The target is a DUF3081 family protein from Shewanella: MNHAINMTQALRVYALVIDKGTKAQDSQQANTQQLNTESDDNSYCYEEMLAWSDYDGYTAYLKYNQVTLTLLFHGKYLLDYPSDAKLAAFIQKLNKLANEVK

The starting nanobody, numbered sequentially along its chain: QVQLQESGGGLVQAGGSLRLSCATSTHSLSDYNMAWFRQAPGKEREFVAVLGGSDGRTDYANSVKNRFTISRDNAKNTVYLQMNSLKPEDTAVYYCAAIGPDLPPGFEPLYKNWGQGTQVTVSS

This is the structural model for those sequences.
Amino acid sequence: MNHAINMTQALRVYALVIDKGTKAQDSQQANTQQLNTESDDNSYCYEEMLAWSDYDGYTAYLKYNQVTLTLLFHGKYLLDYPSDAKLAAFIQKLNKLANEVK
Amino acid sequence: QVQLQESGGGLVQAGGSLRLSCATSTHSLSDYNMAWFRQAPGKEREFVAVLGGSDGRTDYANSVKNRFTISRDNAKNTVYLQMNSLKPEDTAVYYCAAIGPDLPPGFEPLYKNWGQGTQVTVSS
Repeated sequence: MNHAINMTQALRVYALVIDKGTKAQDSQQANTQQLNTESDDNSYCYEEMLAWSDYDGYTAYLKYNQVTLTLLFHGKYLLDYPSDAKLAAFIQKLNKLANEVK
Repeated sequence: QVQLQESGGGLVQAGGSLRLSCATSTHSLSDYNMAWFRQAPGKEREFVAVLGGSDGRTDYANSVKNRFTISRDNAKNTVYLQMNSLKPEDTAVYYCAAIGPDLPPGFEPLYKNWGQGTQVTVSS
């Protein structure tokens, strides 16, 4: 569980994806099949990072290339990834996008 | 940019009630998710309640559930927090905050529009 995710930076990336991204239900995003089915109507995509939240806003999600970061209340998070290589790529992408946020 | 101003705080005995008001500069409250946060001395600011602008959904921190009610009056551009059955643990500065409708309202770091806060003190 402790994989060097900075929660505040992850939330800033979340906000970046919402601010600069497009709705993932647009036809081009739907064809990438990177989406969680429960969130398709409300997800955004920016630079291949997907962002969505659940109905009450207590859970936020970021997804990139089969890796899902789940942001929970009280600074907790979960990671779901198929390999260490994919996780490393996710963290690198997260950091790259975080550098765009002031 | 939405300007927010809280009022209605004060000193109250445990078991009592207060209603906080948050006057807003917007003519369209439905464009915002509106929330209350609170901060006790020496503690982190914590989420209290949220009211979704477009869908009208409400949600509450477990510590205040069934005691506090968030509501709004769109004609007055004002959001309220009705606080019943107050406890000394509810003592805090209460802040009204606003966030856009596409951001998750339960995450404090995402909020950029804050009021100045109003003190609520609950004595035993």

Every structure and outcome here is a computational prediction, with no experiment to confirm it.

## Candidate 1: positions 104 and 107

Does P104→H + F107→E in the binder's CDR3 loop help, hurt or make no difference?

Prediction: It hurts.

In the starting design, P104 rests against target Y14 and G57, while F107 nestles among target L11, Y58, T59, A60, L71 and L72. The candidate has no reliable binding pose. Burying a charged glutamate in those largely nonpolar surroundings is probably costly, though the histidine may contribute. The starting design remains the parent, the best design so far and the base for the next swaps.

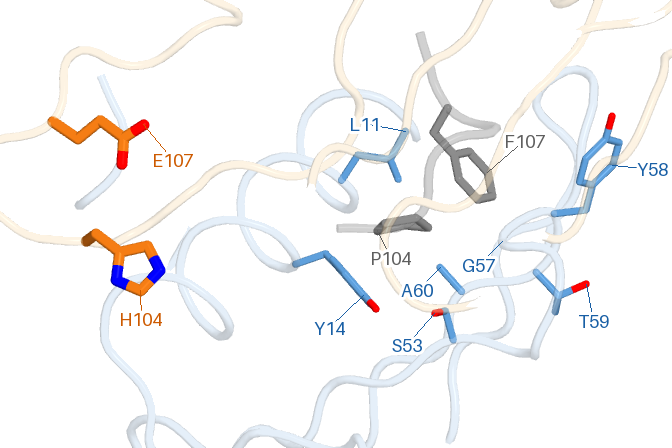
F107→E + P104→H laid onto the parent's pose near target L11, Y14, G57 and Y58, with old side chains gray, new ones orange and target residues blue. The close-ups each come from a single predicted structure, whose polar contacts are dashed; some don't hold up in repeat predictions, and the text doesn't count them.

## Candidate 2: positions 103 and 104

Is L103→I + P104→L expected to outperform the parent at binding?

Prediction: No, it underperforms.

The parent's L103 lies against Y14, A15 and I18 on a target helix, with P104 beside it. Both replacements are hydrophobic, yet the binder can no longer be placed with confidence. Shape may be the reason: isoleucine branches closer to the backbone, and leucine lacks proline's restraining ring.

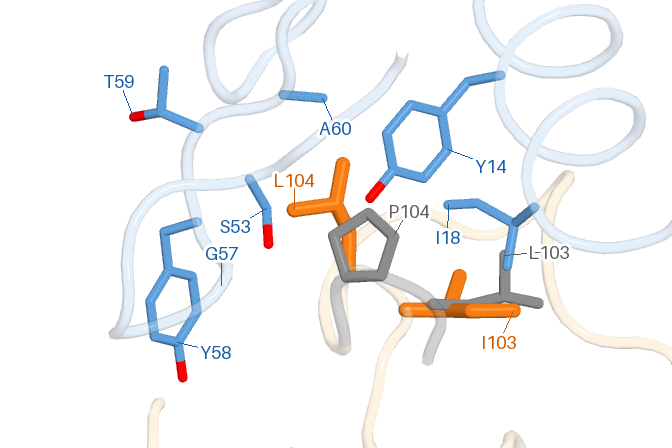
L103→I + P104→L near target Y14, I18, S53 and G57.

## Candidate 3: positions 103 and 107

Which way does L103→Y + F107→V shift predicted affinity?

Prediction: Downward; affinity likely drops.

A bulky ring replaces the leucine at the target helix, and a small valine must cover the surface that F107 spans between target L11 and L72. No dependable pose emerges. Crowding at one site and a gap at the other are both plausible.

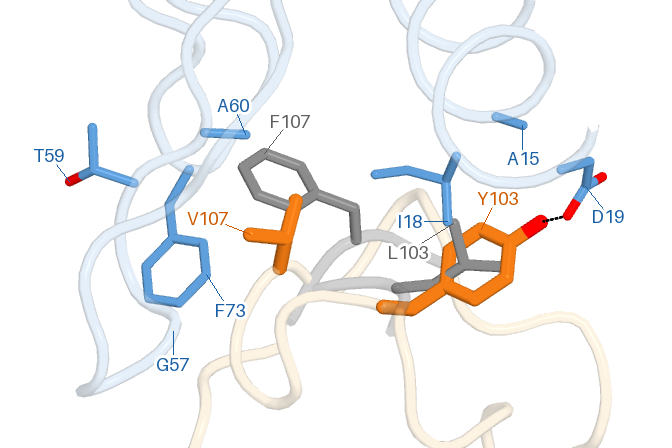
L103→Y + F107→V with target A15, I18, D19, T59 and A60.

## Candidate 4: positions 59 and 107

How does D59→T + F107→Y rate: helpful, harmful or neutral?

Prediction: Harmful.

D59, in the binder's CDR2, leans on target Y58 in the parent, and threonine removes its charge. Tyrosine keeps the ring at 107 but adds a hydroxyl, which needs room and a hydrogen-bond partner. The site may offer neither, although the pose is too uncertain to tell.

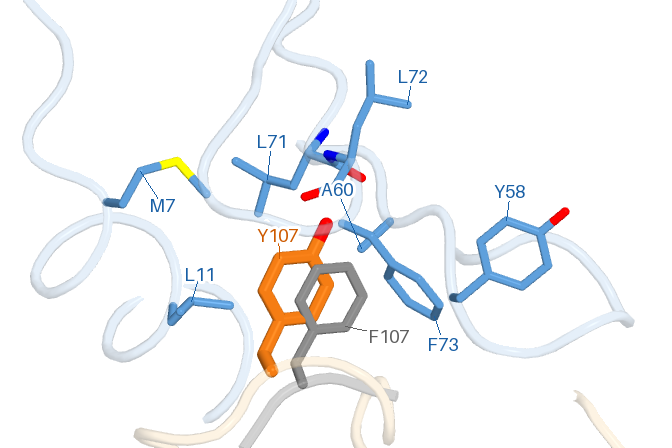
F107→Y among target M7, L11, Y58, L71 and L72.

## Candidate 5: positions 106 and 107

Does G106→Y + F107→E beat the parent in modelled binding?

Prediction: No, it falls short.

The parent's G106 only grazes target G57 and F73. Tyrosine adds bulk where the loop may need glycine's flexibility, while glutamate again replaces the neighboring hydrophobic ring with a charge. The candidate finds no convincing fit, so a ring at 106 does not appear to compensate.

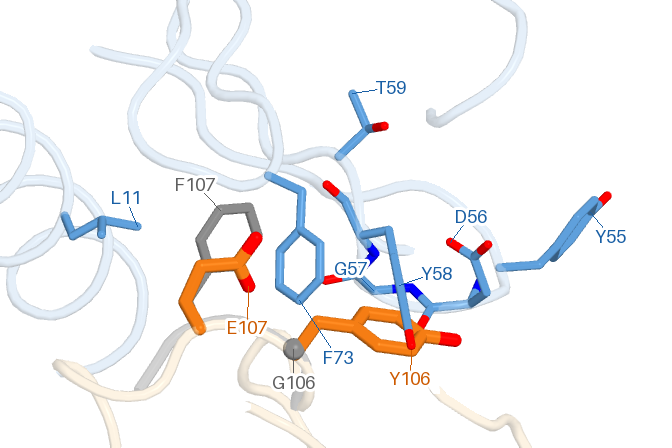
G106→Y + F107→E laid onto the parent's pose, with target L11, G57, Y58 and F73.

## Candidate 6: positions 102, 105 and 109

In which direction does D102→N + P105→H + P109→E move computed affinity?

Prediction: Upward; affinity likely rises.

H105 keeps proline's contact with target G57 and adds a hydrogen bond to the backbone of target D56, something proline's side chain cannot do. N102 preserves the hydrogen bond to target Y44, and E109 still touches target L11. Elsewhere, binder D59 gains a hydrogen bond to target Y58 as framework residue F47 loses contact with that ring.

The new hydrogen bonds are an appealing explanation, but no single swap can take the credit. All three carry forward in the new parent.

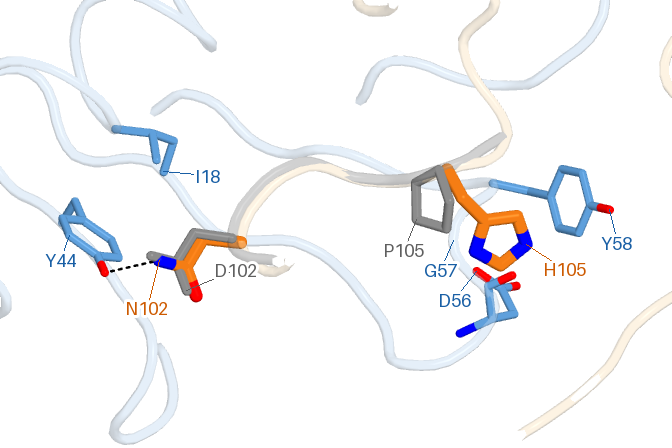
D102→N + P105→H with target I18, Y44, D56, G57 and Y58.

## Candidate 7: positions 100 and 101

Does G100→R + P101→A help, hurt or change nothing?

Prediction: It helps.

Neither CDR3 position has a steady hold on the target in the parent. Arginine's long, positive side chain now forms a salt bridge with D19 on the target helix. A101 makes no lasting contact, though it could alter the loop's shape, and binder H105 settles against target Y58. The salt bridge plausibly contributes, and the pair joins the parent.

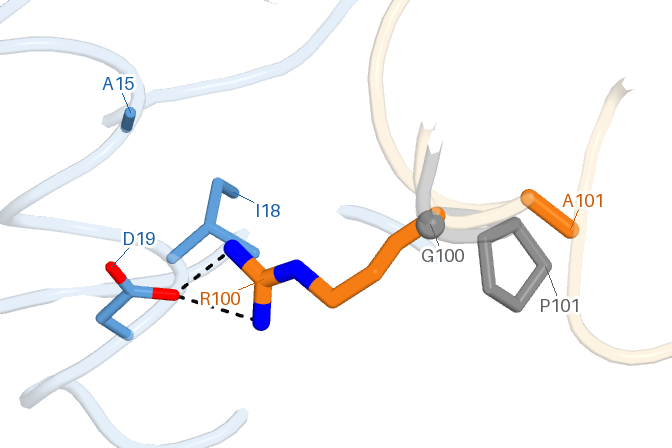
G100→R + P101→A beside target A15, I18 and D19.

## Candidate 8: positions 57 and 103

Is R57→F + L103→T predicted to bind better than the parent?

Prediction: No, it does far worse.

Binder R57, in CDR2, lies against target Y55, and phenylalanine fails to keep that contact. The smaller, more polar T103 merely brushes target Y14 and I18, where leucine fits closely. Binder L110 picks up contact with target Y14, apparently too little to offset the losses.

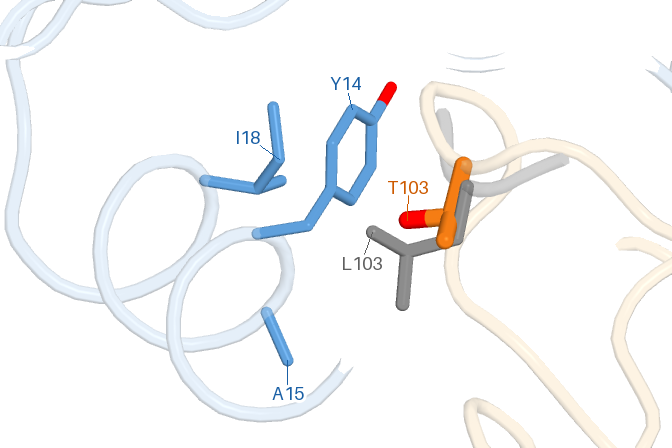
L103→T facing target Y14, A15 and I18.

## Candidate 9: positions 105 and 112

Where does H105→P + K112→S send predicted affinity?

Prediction: Downward; binding likely weakens.

The restored proline touches target G57 but gives up histidine's hydrogen bond to the target D56 backbone and its contact with Y58. Binder P104 also loses target S53, while binder D59 gains packing against target Y58. Position 112 has no steady contact either way, which points toward the histidine, though the lost lysine charge could matter too.

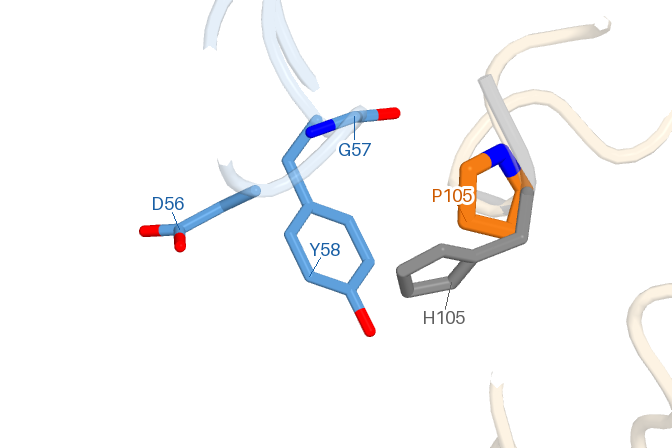
H105→P next to target D56, G57 and Y58.

## Candidate 10: positions 59 and 107

Is D59→F + F107→Y helpful, harmful or neutral?

Prediction: Harmful, by a wide margin.

Phenylalanine cannot make the hydrogen bond from binder D59 to target Y58, and tyrosine again brings a hydroxyl to the site around target L11 and L71. No trustworthy pose results. Candidate 4 shares F107→Y, which casts suspicion on it, but both candidates also replace D59.

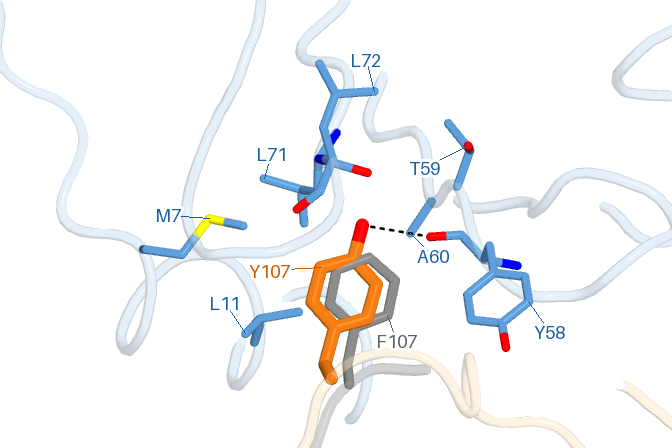
F107→Y with target M7, L11, Y58, A60 and L71.

## Candidate 11: positions 100, 103 and 105

Does R100→S + L103→Y + H105→I outdo the parent in computed binding?

Prediction: No, it underperforms.

Serine loses the salt bridge to target D19. Y103 trades contact with target Y14 for A15, keeps I18, and hydrogen-bonds to D19 and the A15 backbone. I105 stays against target G57 and Y58, exchanging the bond to D56 for a backbone-to-backbone bond with G57. Binder R57 and N102 also gain hydrogen bonds, to the target's D56 backbone and Y44 respectively.

New hydrogen bonds need not be a net gain, since polar groups must shed water to form them. Here they may not repay what is lost.

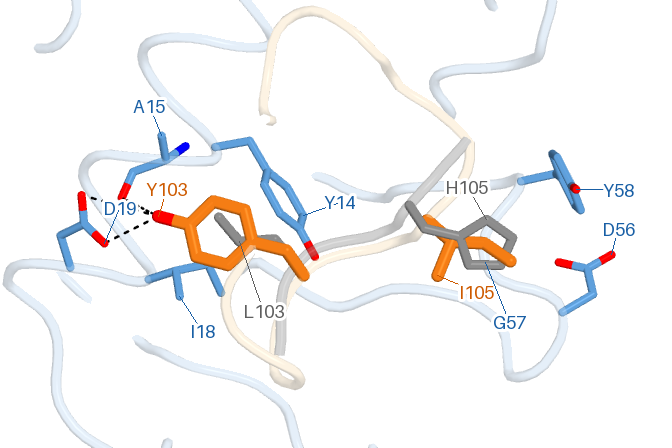
L103→Y + H105→I with target Y14, A15, I18, D19, D56 and G57.

## Candidate 12: positions 100, 107 and 109

Which way does R100→D + F107→H + E109→P push modelled affinity?

Prediction: Sharply downward.

Aspartate puts a negative charge where arginine pairs with target D19, inviting repulsion. Histidine offers a smaller, more polar ring than F107, and proline returns to the position beside target L11. With the binder's placement now uncertain, these possible costs cannot be separated.

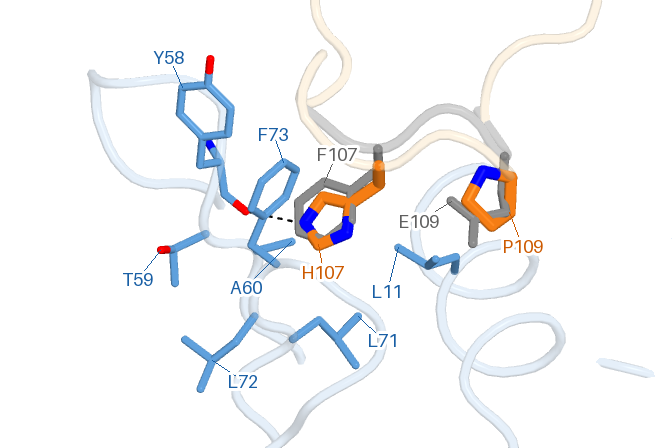
F107→H + E109→P near target L11, Y58, L71 and F73.

## Candidate 13: positions 33 and 52

How does N33→H + G52→N rate: a help, a hindrance or neither?

Prediction: A help.

Position 33 in CDR1 and position 52 in CDR2 make no steady target contact before or after. The visible change is a new hydrogen bond from binder D55 to target Y55. The swaps may reposition CDR2 indirectly, but their own contacts do not explain the gain. This candidate becomes the parent.

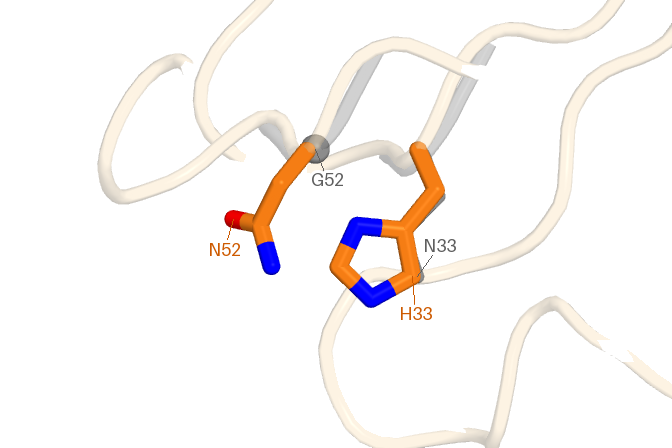
N33→H + G52→N, with no target residue close enough to draw.

## Candidate 14: positions 55, 59 and 104

Is D55→Q + D59→L + P104→V expected to bind more tightly than the parent?

Prediction: No, it falls far behind.

Q55 loses the hydrogen bond to target Y55, and L59 touches target Y58 but cannot hydrogen-bond to it. V104 retains proline's contacts with target Y14, S53 and G57 and adds a backbone hydrogen bond to Y14. Binder L110 also meets target Y14, while F107 slips off target A60. Lost polar contacts in CDR2 and a less restrained CDR3 could both be involved.

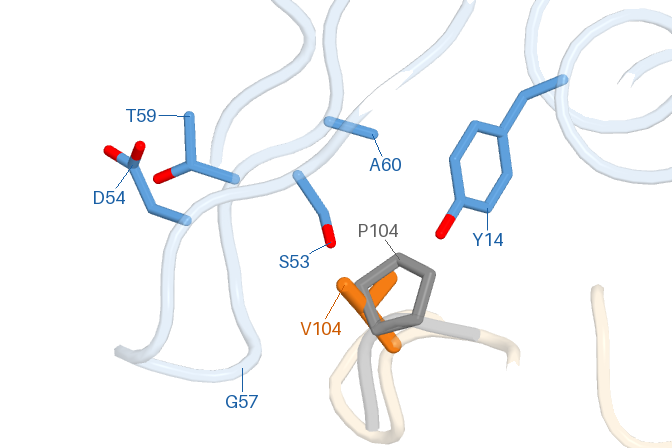
P104→V among target Y14, S53, D54 and G57.

## Candidate 15: positions 102 and 109

In which direction does N102→D + E109→P shift predicted affinity?

Prediction: Downward; affinity likely falls.

Both swaps restore starting residues. In this parent N102 rests on target I18, whereas aspartate only skims I18 and Y44, perhaps because a charge is less comfortable beside a hydrophobic side chain. Position 109 touches target L11 either way. Since H105 stays in place, at least one of its companions from candidate 6 appears to matter.

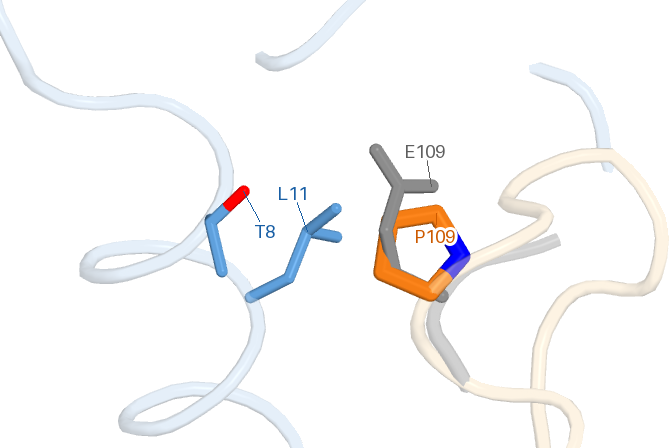
E109→P beside target T8 and L11.

## Candidate 16: positions 55 and 106

Does D55→S + G106→R help, hurt or leave things level?

Prediction: It hurts badly.

R106 keeps glycine's backbone hydrogen bond with target G57 and adds contact with target Y58 and F73. Binder R57 even gains a salt bridge to target D56. Against that, S55 loses the hydrogen bond to target Y55 and hardly reaches it. These contacts do not explain so large a drop. One possibility is strain, since glycine adopts backbone angles that other residues find costly.

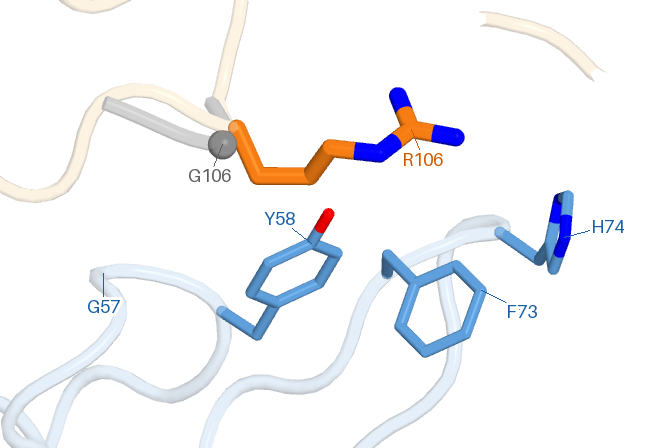
G106→R with target G57, Y58, F73 and H74.

## Candidate 17: positions 55, 59 and 107

Does D55→G + D59→L + F107→I surpass the parent in predicted binding?

Prediction: No, it does much worse.

The CDR2 swaps remove the side chains that hydrogen-bond to target Y55 and Y58. Isoleucine is hydrophobic but lacks the flat ring of F107, which in this parent also reaches target M7. The candidate has no well-defined pose, consistent with a need for that ring, though the CDR2 changes may share the blame.

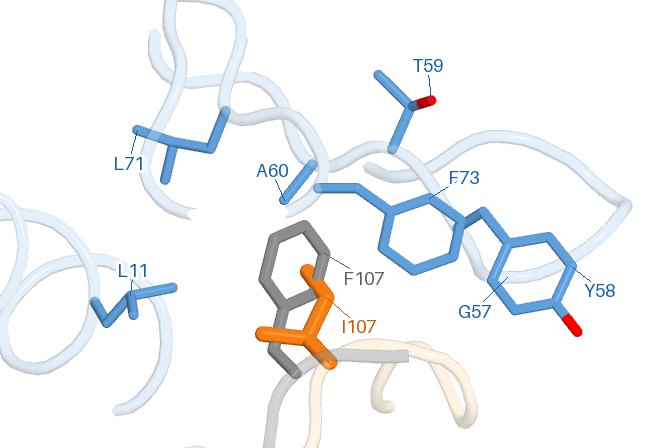
F107→I among target L11, Y58, T59, A60 and L71.

## Candidate 18: positions 54 and 99

Which way does S54→D + I99→V move computed affinity?

Prediction: Upward; binding likely strengthens.

Neither binder position, 54 in CDR2 or 99 in CDR3, has a steady target contact before or after, and the contacts leave the gain unexplained. Binder D55 actually loses its hydrogen bond to target Y55, suggesting that this bond is dispensable. Both swaps are kept.

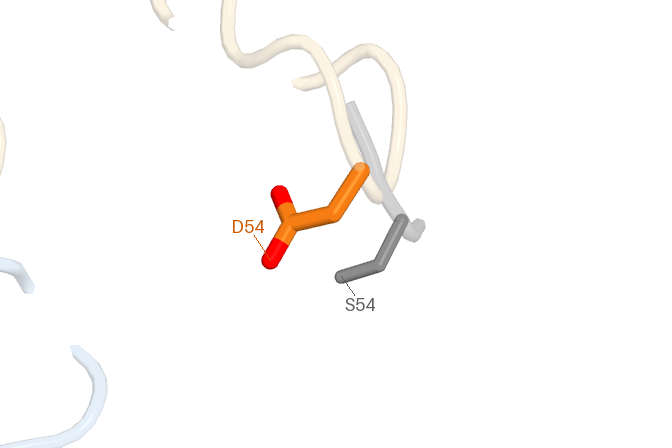
S54→D, with no target residue near enough to show.

## What this target wants from a binder

Candidate 18 is the best design overall, with a confidently modelled interface and far better predicted binding than the start. It carries N33→H + G52→N + S54→D + I99→V + G100→R + P101→A + D102→N + P105→H + P109→E.

Its sequence: QVQLQESGGGLVQAGGSLRLSCATSTHSLSDYHMAWFRQAPGKEREFVAVLNGDDGRTDYANSVKNRFTISRDNAKNTVYLQMNSLKPEDTAVYYCAAVRANLPHGFEELYKNWGQGTQVTVSS

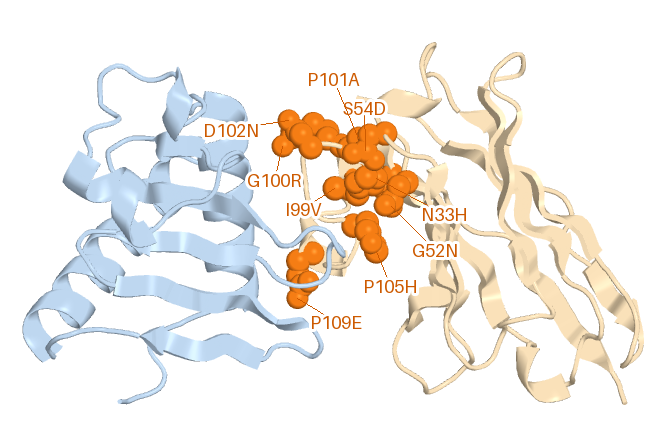
The final complex, with the target pale blue, the binder pale orange and side chains that differ from the start as orange spheres.

The predictions favor a hydrophobic center in CDR3. Binder F107 sits among target L11, Y58, T59, A60, L71 and L72, while L103 covers target Y14, A15 and I18. A rigid P104 fits against target Y14, S53 and G57, a small G106 bonds to the target G57 backbone, and E109 and L110 rest on target L11.

Around that center, they favor well-matched polar side chains: a positive R100 for target D19, H105 for the target D56 backbone, and an uncharged N102 beside target I18. In CDR2, R57 and D59 hydrogen-bond to target Y55 and Y58 respectively. Swaps without direct contact also deserve attention, as the pairs at binder positions 33 and 52, and 54 and 99, show.

The predictions most consistently disfavor replacing F107, since every candidate that does so loses a reliable pose. Candidates that alter binder R57, D59, L103, P104 or G106, or give up R100 or H105, also fare worse, sometimes despite new contacts. Because the swaps always come in groups, each of these preferences remains an inference.